The target is probable nicotinate-nucleotide adenylyltransferase from Pseudomonadota.

Target sequence: MAGRQICIIGGTFNPIHMGHLQMARSAQAQCMADEVWFMPAGQPWQKPNAELAPADVRKKLVELAIDGVHSWRVEPFEIEHEGPTYTVDTLEKLSEQHPDHKFSFVIGADQLANLTSWKHWQSLFDYARIGVVDRTQWGDFQVPEALKRHLLQDRLFRIPMPSVNISSTQIRRQFELLGSANAEVEETARFKLEACLPTAVFKYLTQHPVYGRAQP

Starting minibinder: MNKDVNLDEFLANLYKGAKFVGRSEDPEEKALYSDLKDIYYRLVHGGVPLSDVPDEKDDLLDRIEEALSKR

Structure prediction before any mutation:
């Protein structure tokens, strides 16, 4: 059986939102990938008491968000792993499990700026190409000097993406406003959430209040 | 209504329409609510300038006005 081209999108997905889905569409197109694997992060120790939903909830939200897209799946490797994960270790293991697949790993511009601080960052390119989401639309794609040869060798590449200004933090703030006694504030927050979330994700989060005020 | 609106004025009309039709069972008003969510995302989060969608803007303003006139 021939190997497949796989595009991996890592993230906390706290929660997943329409911006993540747009990123996946852009990345799949640029990589000409057969599949997109959404890989939720495990328990990030650097945010132990933040409004971080449990990993199984974040996985469920991703499953709901991608339901009906046959080429998209959840890759649970990092949420099933005990302890911290490093991207190089994850990619090595996935490459061992799928020796015929070719992986592209998607990162943002801020991650590119710090890529050389990642554990064994040189070895990442043994396991995957690195695609960088560029929301500046051709403006300021800055590549650290140590990485320029990978850009020239197409092991590092741009993923052009329409400008998207949406964050999980702002979505969580809107869920807090659903508790407002002011009907206009509540109704506006509801509209904004419905505009920015897949319908199934919005319904789930209103029925299972993980974010905002609804926890007894 | 005056259709020479900037983004802030358009969004004010959009929120008013969304508030009015957001719980409606009328198929046309449900479709309007869905269309309002879609254009909101593109204008506010998707980087689409209002000037790129003048016909859609005008259509939505008309549909909002019609919905509000029905009570």
């Amino acid at each position: 059986m021939a190997g497949r081209q796989i595009c991996i999108i890592g993230g906390t997905f706290n929660p997943i939102h329409m911006g993540h889905l747009q990123m996946a569409r852009s990345a799949q197109a640029q990589c000409m990938a057969d599949e997109v694997w959404f890989m939720p992060a495990g328990q990030p120790w650097q945010k132990p008491n933040a409004e971080l939903a449990p990993a199984d909830v974040r996985k469920k939200l991703v499953e709901l968000a991608i339901d009906g897209v046959h080429s998209w799946r959840v890759e649970p490797f990092e949420i099933e792993h005990e302890g911290p994960t490093y991207t190089v270790d994850t990619l090595e293991k996935l490459s061992e499990q799928h020796p015929d697949h070719k992986f592209s790993f998607v990162i943002g511009a801020d991650q590119l700026a710090n890529l050389t601080s990642w554990k064994h960052w040189q070895s990442l390119f043994d396991y995957a190409r690195i695609g960088v989401v560029d929301r500046t639309q051709w403006g300021d794609f800055q590549v650290p000097e140590a990485l320029k040869r990978h850009l020239l060798q197409d092991r590092l590449f741009r993923i052009p993406m329409p400008s998207v200004n949406i964050s999980s933090t702002q979505i969580r703030r809107q869920f807090e406003l659903l508790g407002s006694a002011n009907a206009e504030v509540e109704e506006t927050a509801r509209f904004k959430l419905e505009a920015c979330l897949p319908t199934a994700v919005f319904k789930y989060l209103t029925q299972h209040p993980v974010y905002g005020r609804a926890q007894p | 209504m005056n259709k020479d609106v900037n983004l802030d004025e358009f969004l004010a009309n959009l929120y008013k329409g969304a508030k009015f039709v957001g719980r409606s069972e009328d198929p046309e008003e449900k479709a309007l609510y869905s269309d309002l969510k879609d254009i909101y995302y593109r204008l506010v989060h998707g980087g689409v300038p209002l000037s790129d969608v003048p016909d859609e803007k005008d259509d939505l303003l008309d549909r909002i006005e019609e919905a509000l006139s029905k009570r």

All structures and binding effects here are computed, not measured.

Following G46Q, this binder is predicted to bind the target far more tightly. Position 46, in the binder's second helix, only grazes target Ser163 before and after. Nearby, binder Tyr41 gains packing against target Ile166, while binder His45 loses packing against target Asn165 and Cys196. Glutamine may steady the helix better than flexible glycine. This variant becomes the running best.

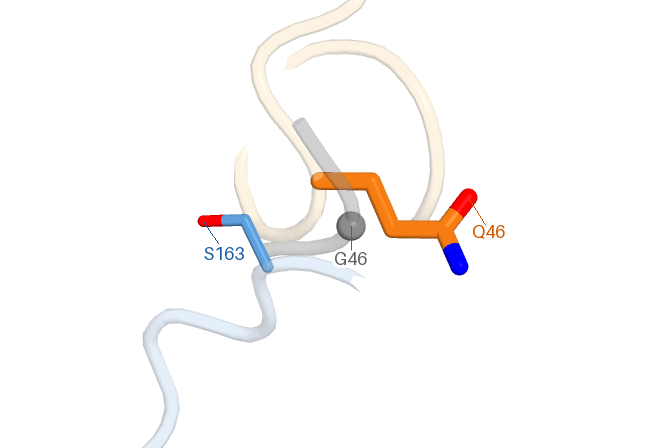
G46Q beside target Ser163, with the old residue in gray, the new in orange and the target in blue. Only one of the repeated predictions is pictured each time, with dashes for its possible hydrogen bonds; the description keeps to bonds found in a majority of the models.

Introduced into the running best, Y33R with Y41F is a predicted setback for binding. In the second helix, Tyr33 lies against target Phe191 and Glu194 and hydrogen-bonds to the latter; arginine offers only a salt bridge to Glu194. Phe41 preserves the tyrosine's contacts with target Met18 and Ile166, so the lost ring at 33 is the likelier cause. Neither mutation is kept.

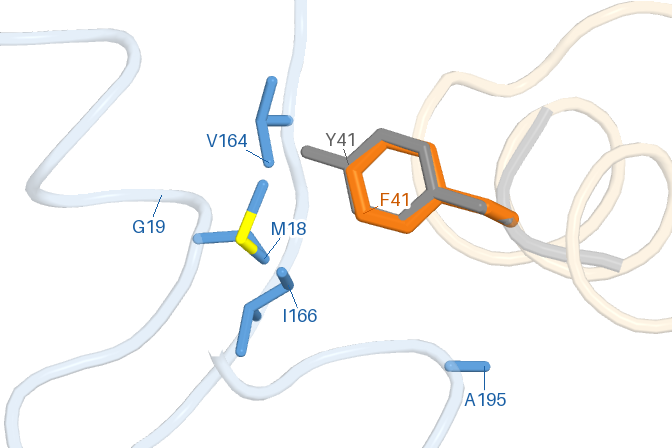
Y41F among target residues including Met18 and Ile166.

Think of L14M with Q46S as a large downgrade to predicted binding. Residue 14, in the first helix, still meets target Phe191, and residue 46 still brushes target Ser163. The contacts do not explain the drop, and the pair is discarded.

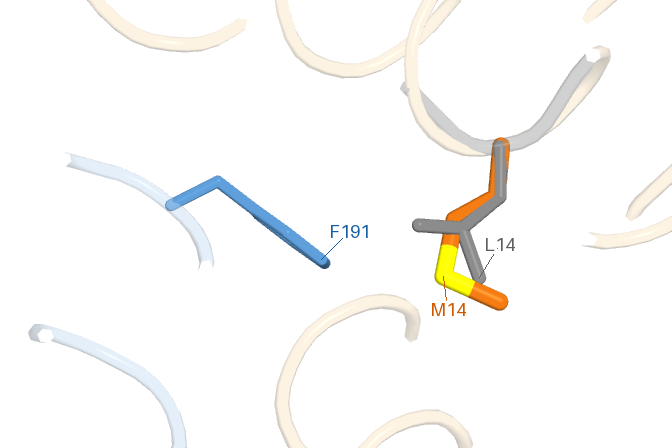
L14M beside target Phe191.

The computed affinity of the variant with Y15F and H45R comes out far behind the running best. Phe15, in the first helix, retains contact with target Thr188, Phe191 and Lys192. Arg45, in the second, keeps histidine's hydrogen bonds to target Asn165 and its packing with Ile166, and adds Cys196. A charge may be unwelcome on that nonpolar patch, but this step cannot separate the mutations.

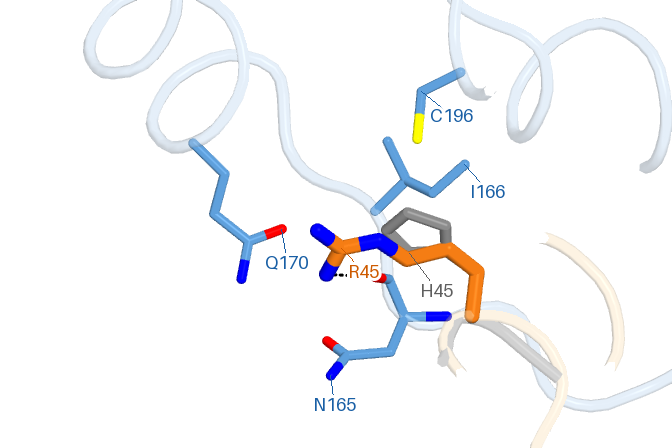
H45R with target Asn165, Ile166, Gln170 and Cys196.

For Y15F alone, the model expects binding to hold. The ring covers the same target residues, so its hydroxyl seems dispensable, which points to H45R as the problem in the previous step. The running best keeps Tyr15.

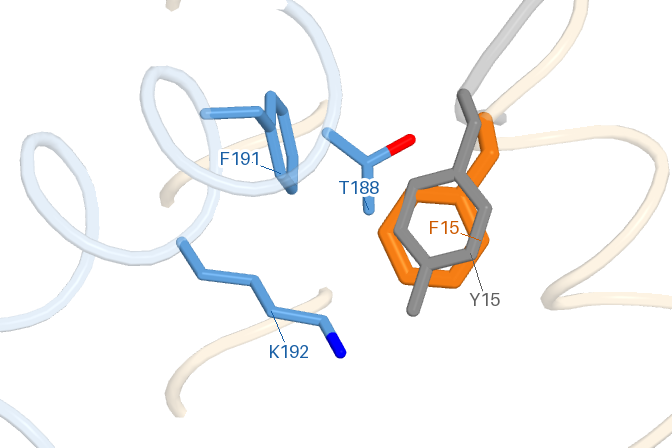
Y15F with target Thr188, Phe191 and Lys192.

Following Y33I, the binder is expected to bind far less tightly. Isoleucine still reaches target Phe191 but gives up both the packing and the hydrogen bond with Glu194. A new salt bridge from binder Lys37 to that glutamate apparently cannot replace a ring that serves both target residues. Tyr33 stays.

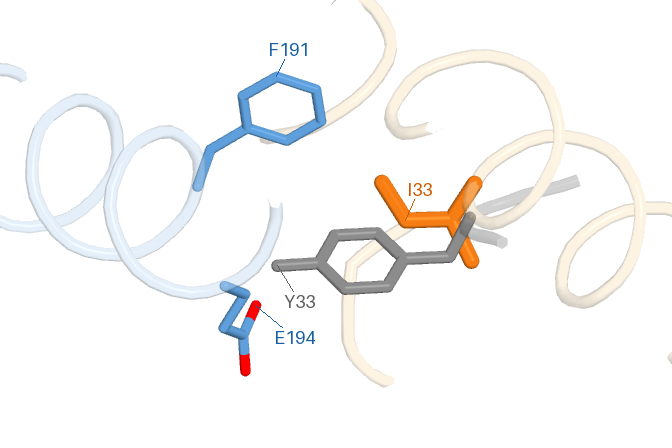
Y33I with target Phe191 and Glu194.

Introduced into the first helix, K19R is a predicted improvement for binding. Lysine rests against target Glu187; arginine also reaches Glu184 and hydrogen-bonds to Thr188. Its broad, positively charged tip offers more hydrogen-bond donors, which plausibly suits this acidic stretch. K19R joins G46Q in the running best.

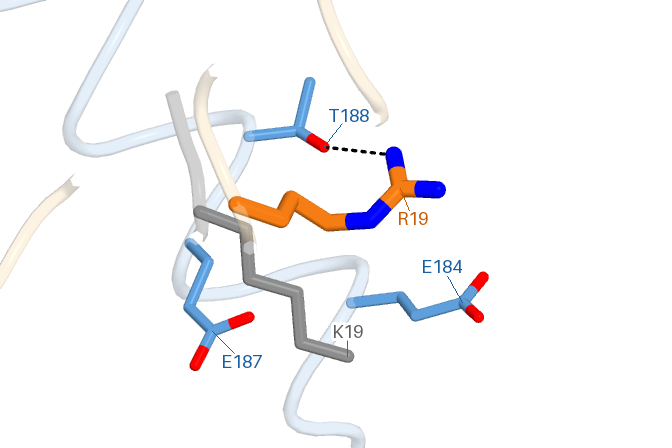
K19R with target Glu184, Glu187 and Thr188.

Think of Y15W with Y41L as a large downgrade in the model. Trp15 keeps the tyrosine's partners, but the shorter Leu41 only skims target Met18 and Ile166. Binder Arg19 also trades its hydrogen bond to target Thr188 for a salt bridge to Glu184. Looser packing at 41 or crowding at 15 could be responsible, and both tyrosines remain.

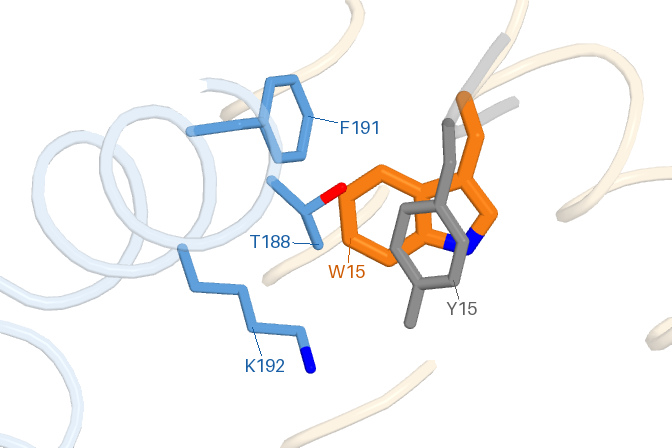
Y15W with target Thr188, Phe191 and Lys192.

The predicted affinity of the L14V variant, set against the running best, comes out about even. Valine still touches target Phe191, suggesting that a smaller hydrophobic side chain suffices here. Leu14 is retained.

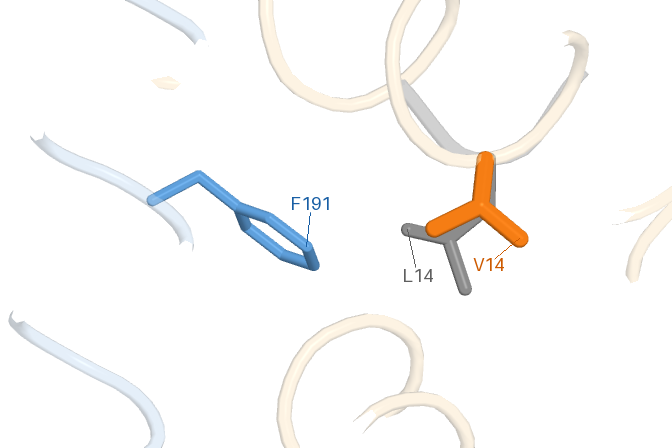
L14V beside target Phe191.

For R19Q with K37V, the model expects binding to fall sharply. Gln19 keeps target Glu184 and the hydrogen bond to Thr188 but loses Glu187. Val37, in the second helix, meets target Phe191, Glu194 and Ala195, as lysine does. Each mutation removes a positive charge near target glutamates, so either may contribute, and neither is carried forward.

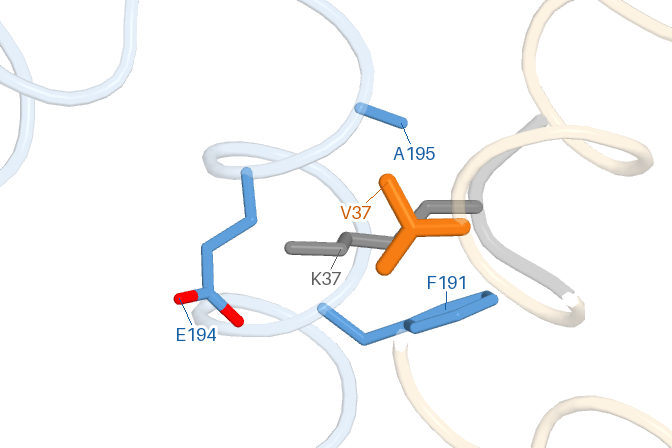
K37V with target Phe191, Glu194 and Ala195.

Following R19E, the binder is predicted to hold the target far less tightly. Glutamate still touches target Glu187, but loses the hydrogen bond to Thr188 and places a negative charge near Glu184. Repulsion probably compounds the lost bond. Arg19 stays.

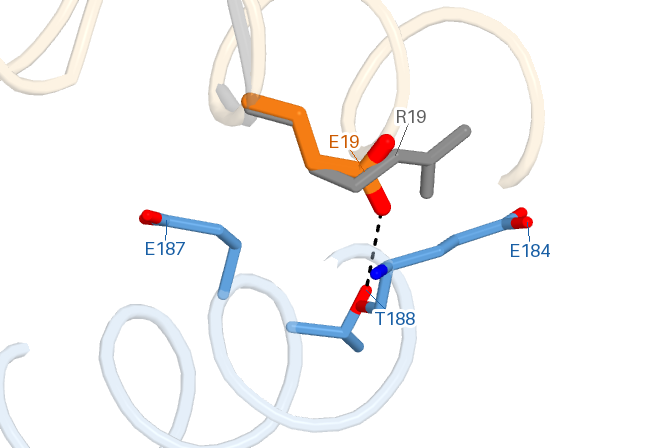
R19E with target Glu184, Glu187 and Thr188.

Introduced together, F20A and H45F are an improvement for modelled binding. Position 20, in the first helix, has no lasting target contact with either side chain. Phe45 loses histidine's side-chain hydrogen bond to target Asn165, keeps the backbone one, and packs against Cys196 as well as Ile166. A nonpolar ring plausibly fits this patch better, though Ala20 could help indirectly. Both enter the running best.

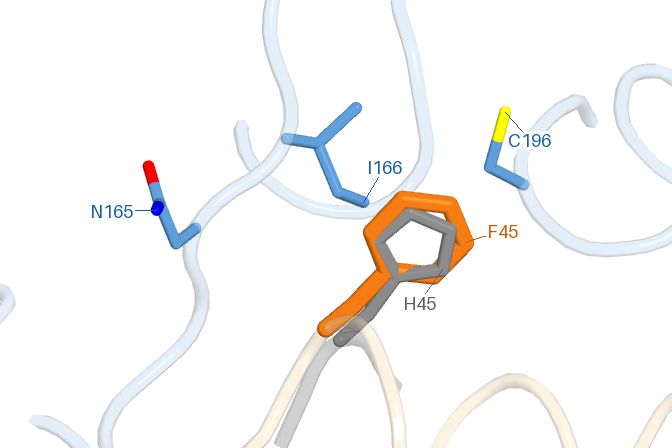
H45F with target Asn165, Ile166 and Cys196.

Think of K37R with F45I as a large downgrade to expected binding. Arg37 keeps the charge but loses target Ala195. Ile45 retains the phenylalanine's contacts and adds packing with target Val164 and Asn165, while binder Tyr41 loses target Ile166. Shape may matter at either position, even when charge or hydrophobicity is conserved. The pair is dropped.

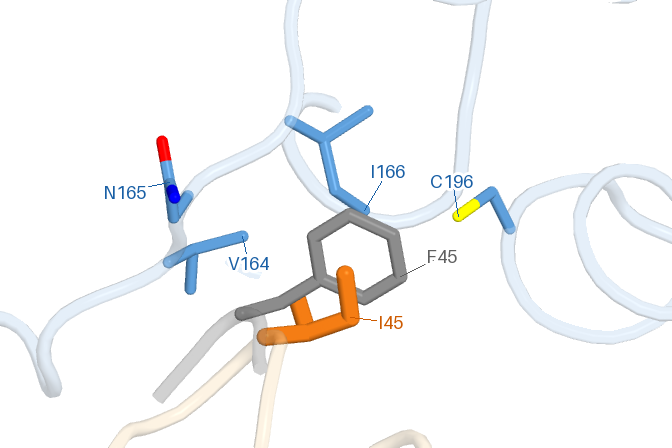
F45I with target Val164, Asn165, Ile166 and Cys196.

The modelled affinity of the variant with R19Y and Q46Y comes out far behind the running best. Tyr19 lies along target Ala183, Glu184 and Glu187, without arginine's charge or its bond to Thr188. Tyr46 goes beyond glutamine's glancing contacts, hydrogen-bonding to target Gln22 and packing against it, Pro162 and Val164. Meanwhile, binder Tyr15 loses target Phe191, and binder Arg23 loses a salt bridge to target Glu186. These losses seem to outweigh the added contacts.

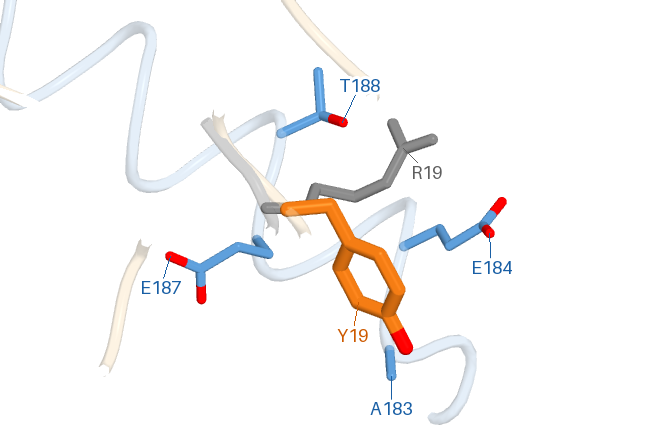
R19Y with target Ala183, Glu184, Glu187 and Thr188.

For L14F with Y33W, the model expects binding to fall steeply. Leu14 and Tyr33 both touch target Phe191, so enlarging both may overcrowd it. The variant cannot be placed reliably on the target, however, leaving that explanation a guess. The running best stands.

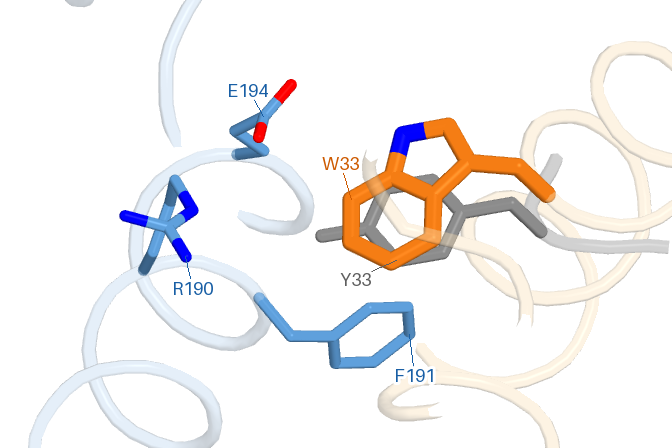
Y33W with target Arg190, Phe191 and Glu194.

Following A18I, the binder is expected to bind less tightly. This first-helix position still contacts target Phe191, but binder Tyr15 loses that ring and binder Arg19 loses its hydrogen bond to target Thr188. The branched side chain probably displaces its neighbours, and Ala18 stays.

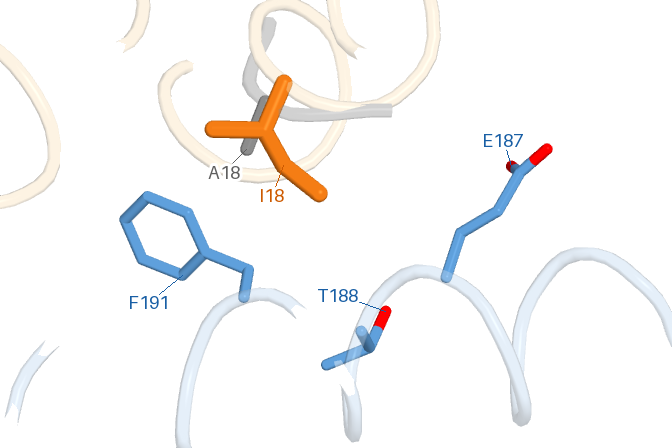
A18I with target Glu187, Thr188 and Phe191.

Introduced into this binder, L14M with F45Q is a large predicted setback. Met14 still meets target Phe191, while Gln45 keeps the phenylalanine's contacts and adds a hydrogen bond to the backbone of target Ile166. A polar amide may be a poor substitute for the ring, but L14M also features in an earlier large drop, so the cause is unresolved. Neither is kept.

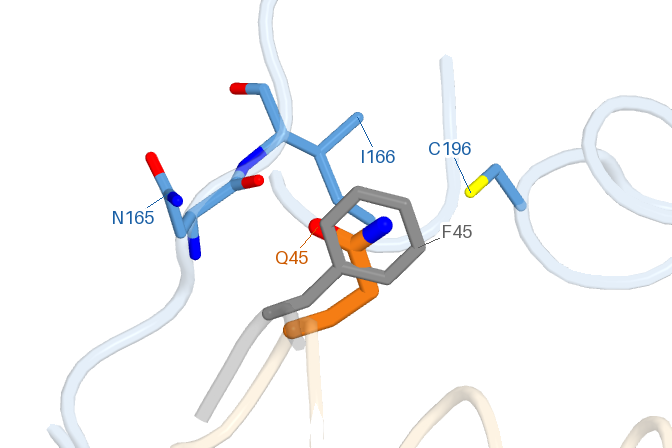
F45Q with target Asn165, Ile166 and Cys196.

Think of L36F as a roughly neutral mutation for predicted binding. Leucine and phenylalanine both reach target Phe191 from the second helix, so there appears to be room for a ring but little gain from it. Leu36 remains.

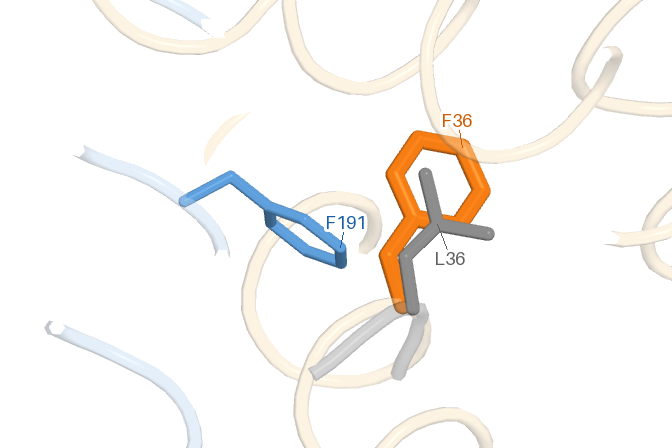
L36F beside target Phe191.

The best design overall carries G46Q, K19R, F20A and H45F. Its interface is modelled with confidence, and it is predicted to bind far better than the start.

Final sequence: MNKDVNLDEFLANLYKGARAVGRSEDPEEKALYSDLKDIYYRLVFQGVPLSDVPDEKDDLLDRIEEALSKR

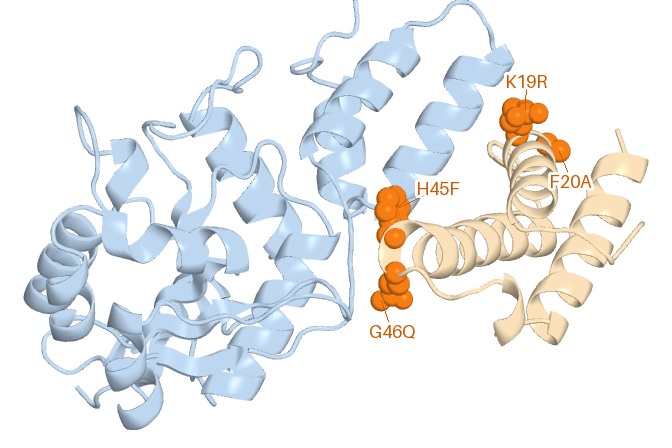
The final complex, with the target in pale blue, the binder in pale orange and the side chains that differ from the start as orange spheres.

The predictions favor a binder that surrounds target Phe191 with well-fitted side chains, supplied here by binder Leu14, Tyr15, Ala18, Tyr33, Leu36, Lys37 and Tyr40, the last never varied. Valine is tolerated at 14, and phenylalanine at 15 or 36. Position 18 does better small, and 33 does best as tyrosine, whose ring and hydroxyl together engage target Phe191 and Glu194.

Beside this core, they favor arginine at binder position 19, facing target Glu184, Glu187 and Thr188. Against target Met18, Ile166 and Cys196 they favor aromatic rings at binder positions 41 and 45, although that evidence, like the case for binder Lys37, comes from paired mutations. Binder position 46 does much better with glutamine than glycine despite making little contact.

The changes to avoid in the binder are a negative charge at 19, bulk at 18, loss of the tyrosine at 33 and, probably, a positive charge at 45. Extra contacts are a poor guide by themselves, especially when they disturb those the neighbouring residues already make.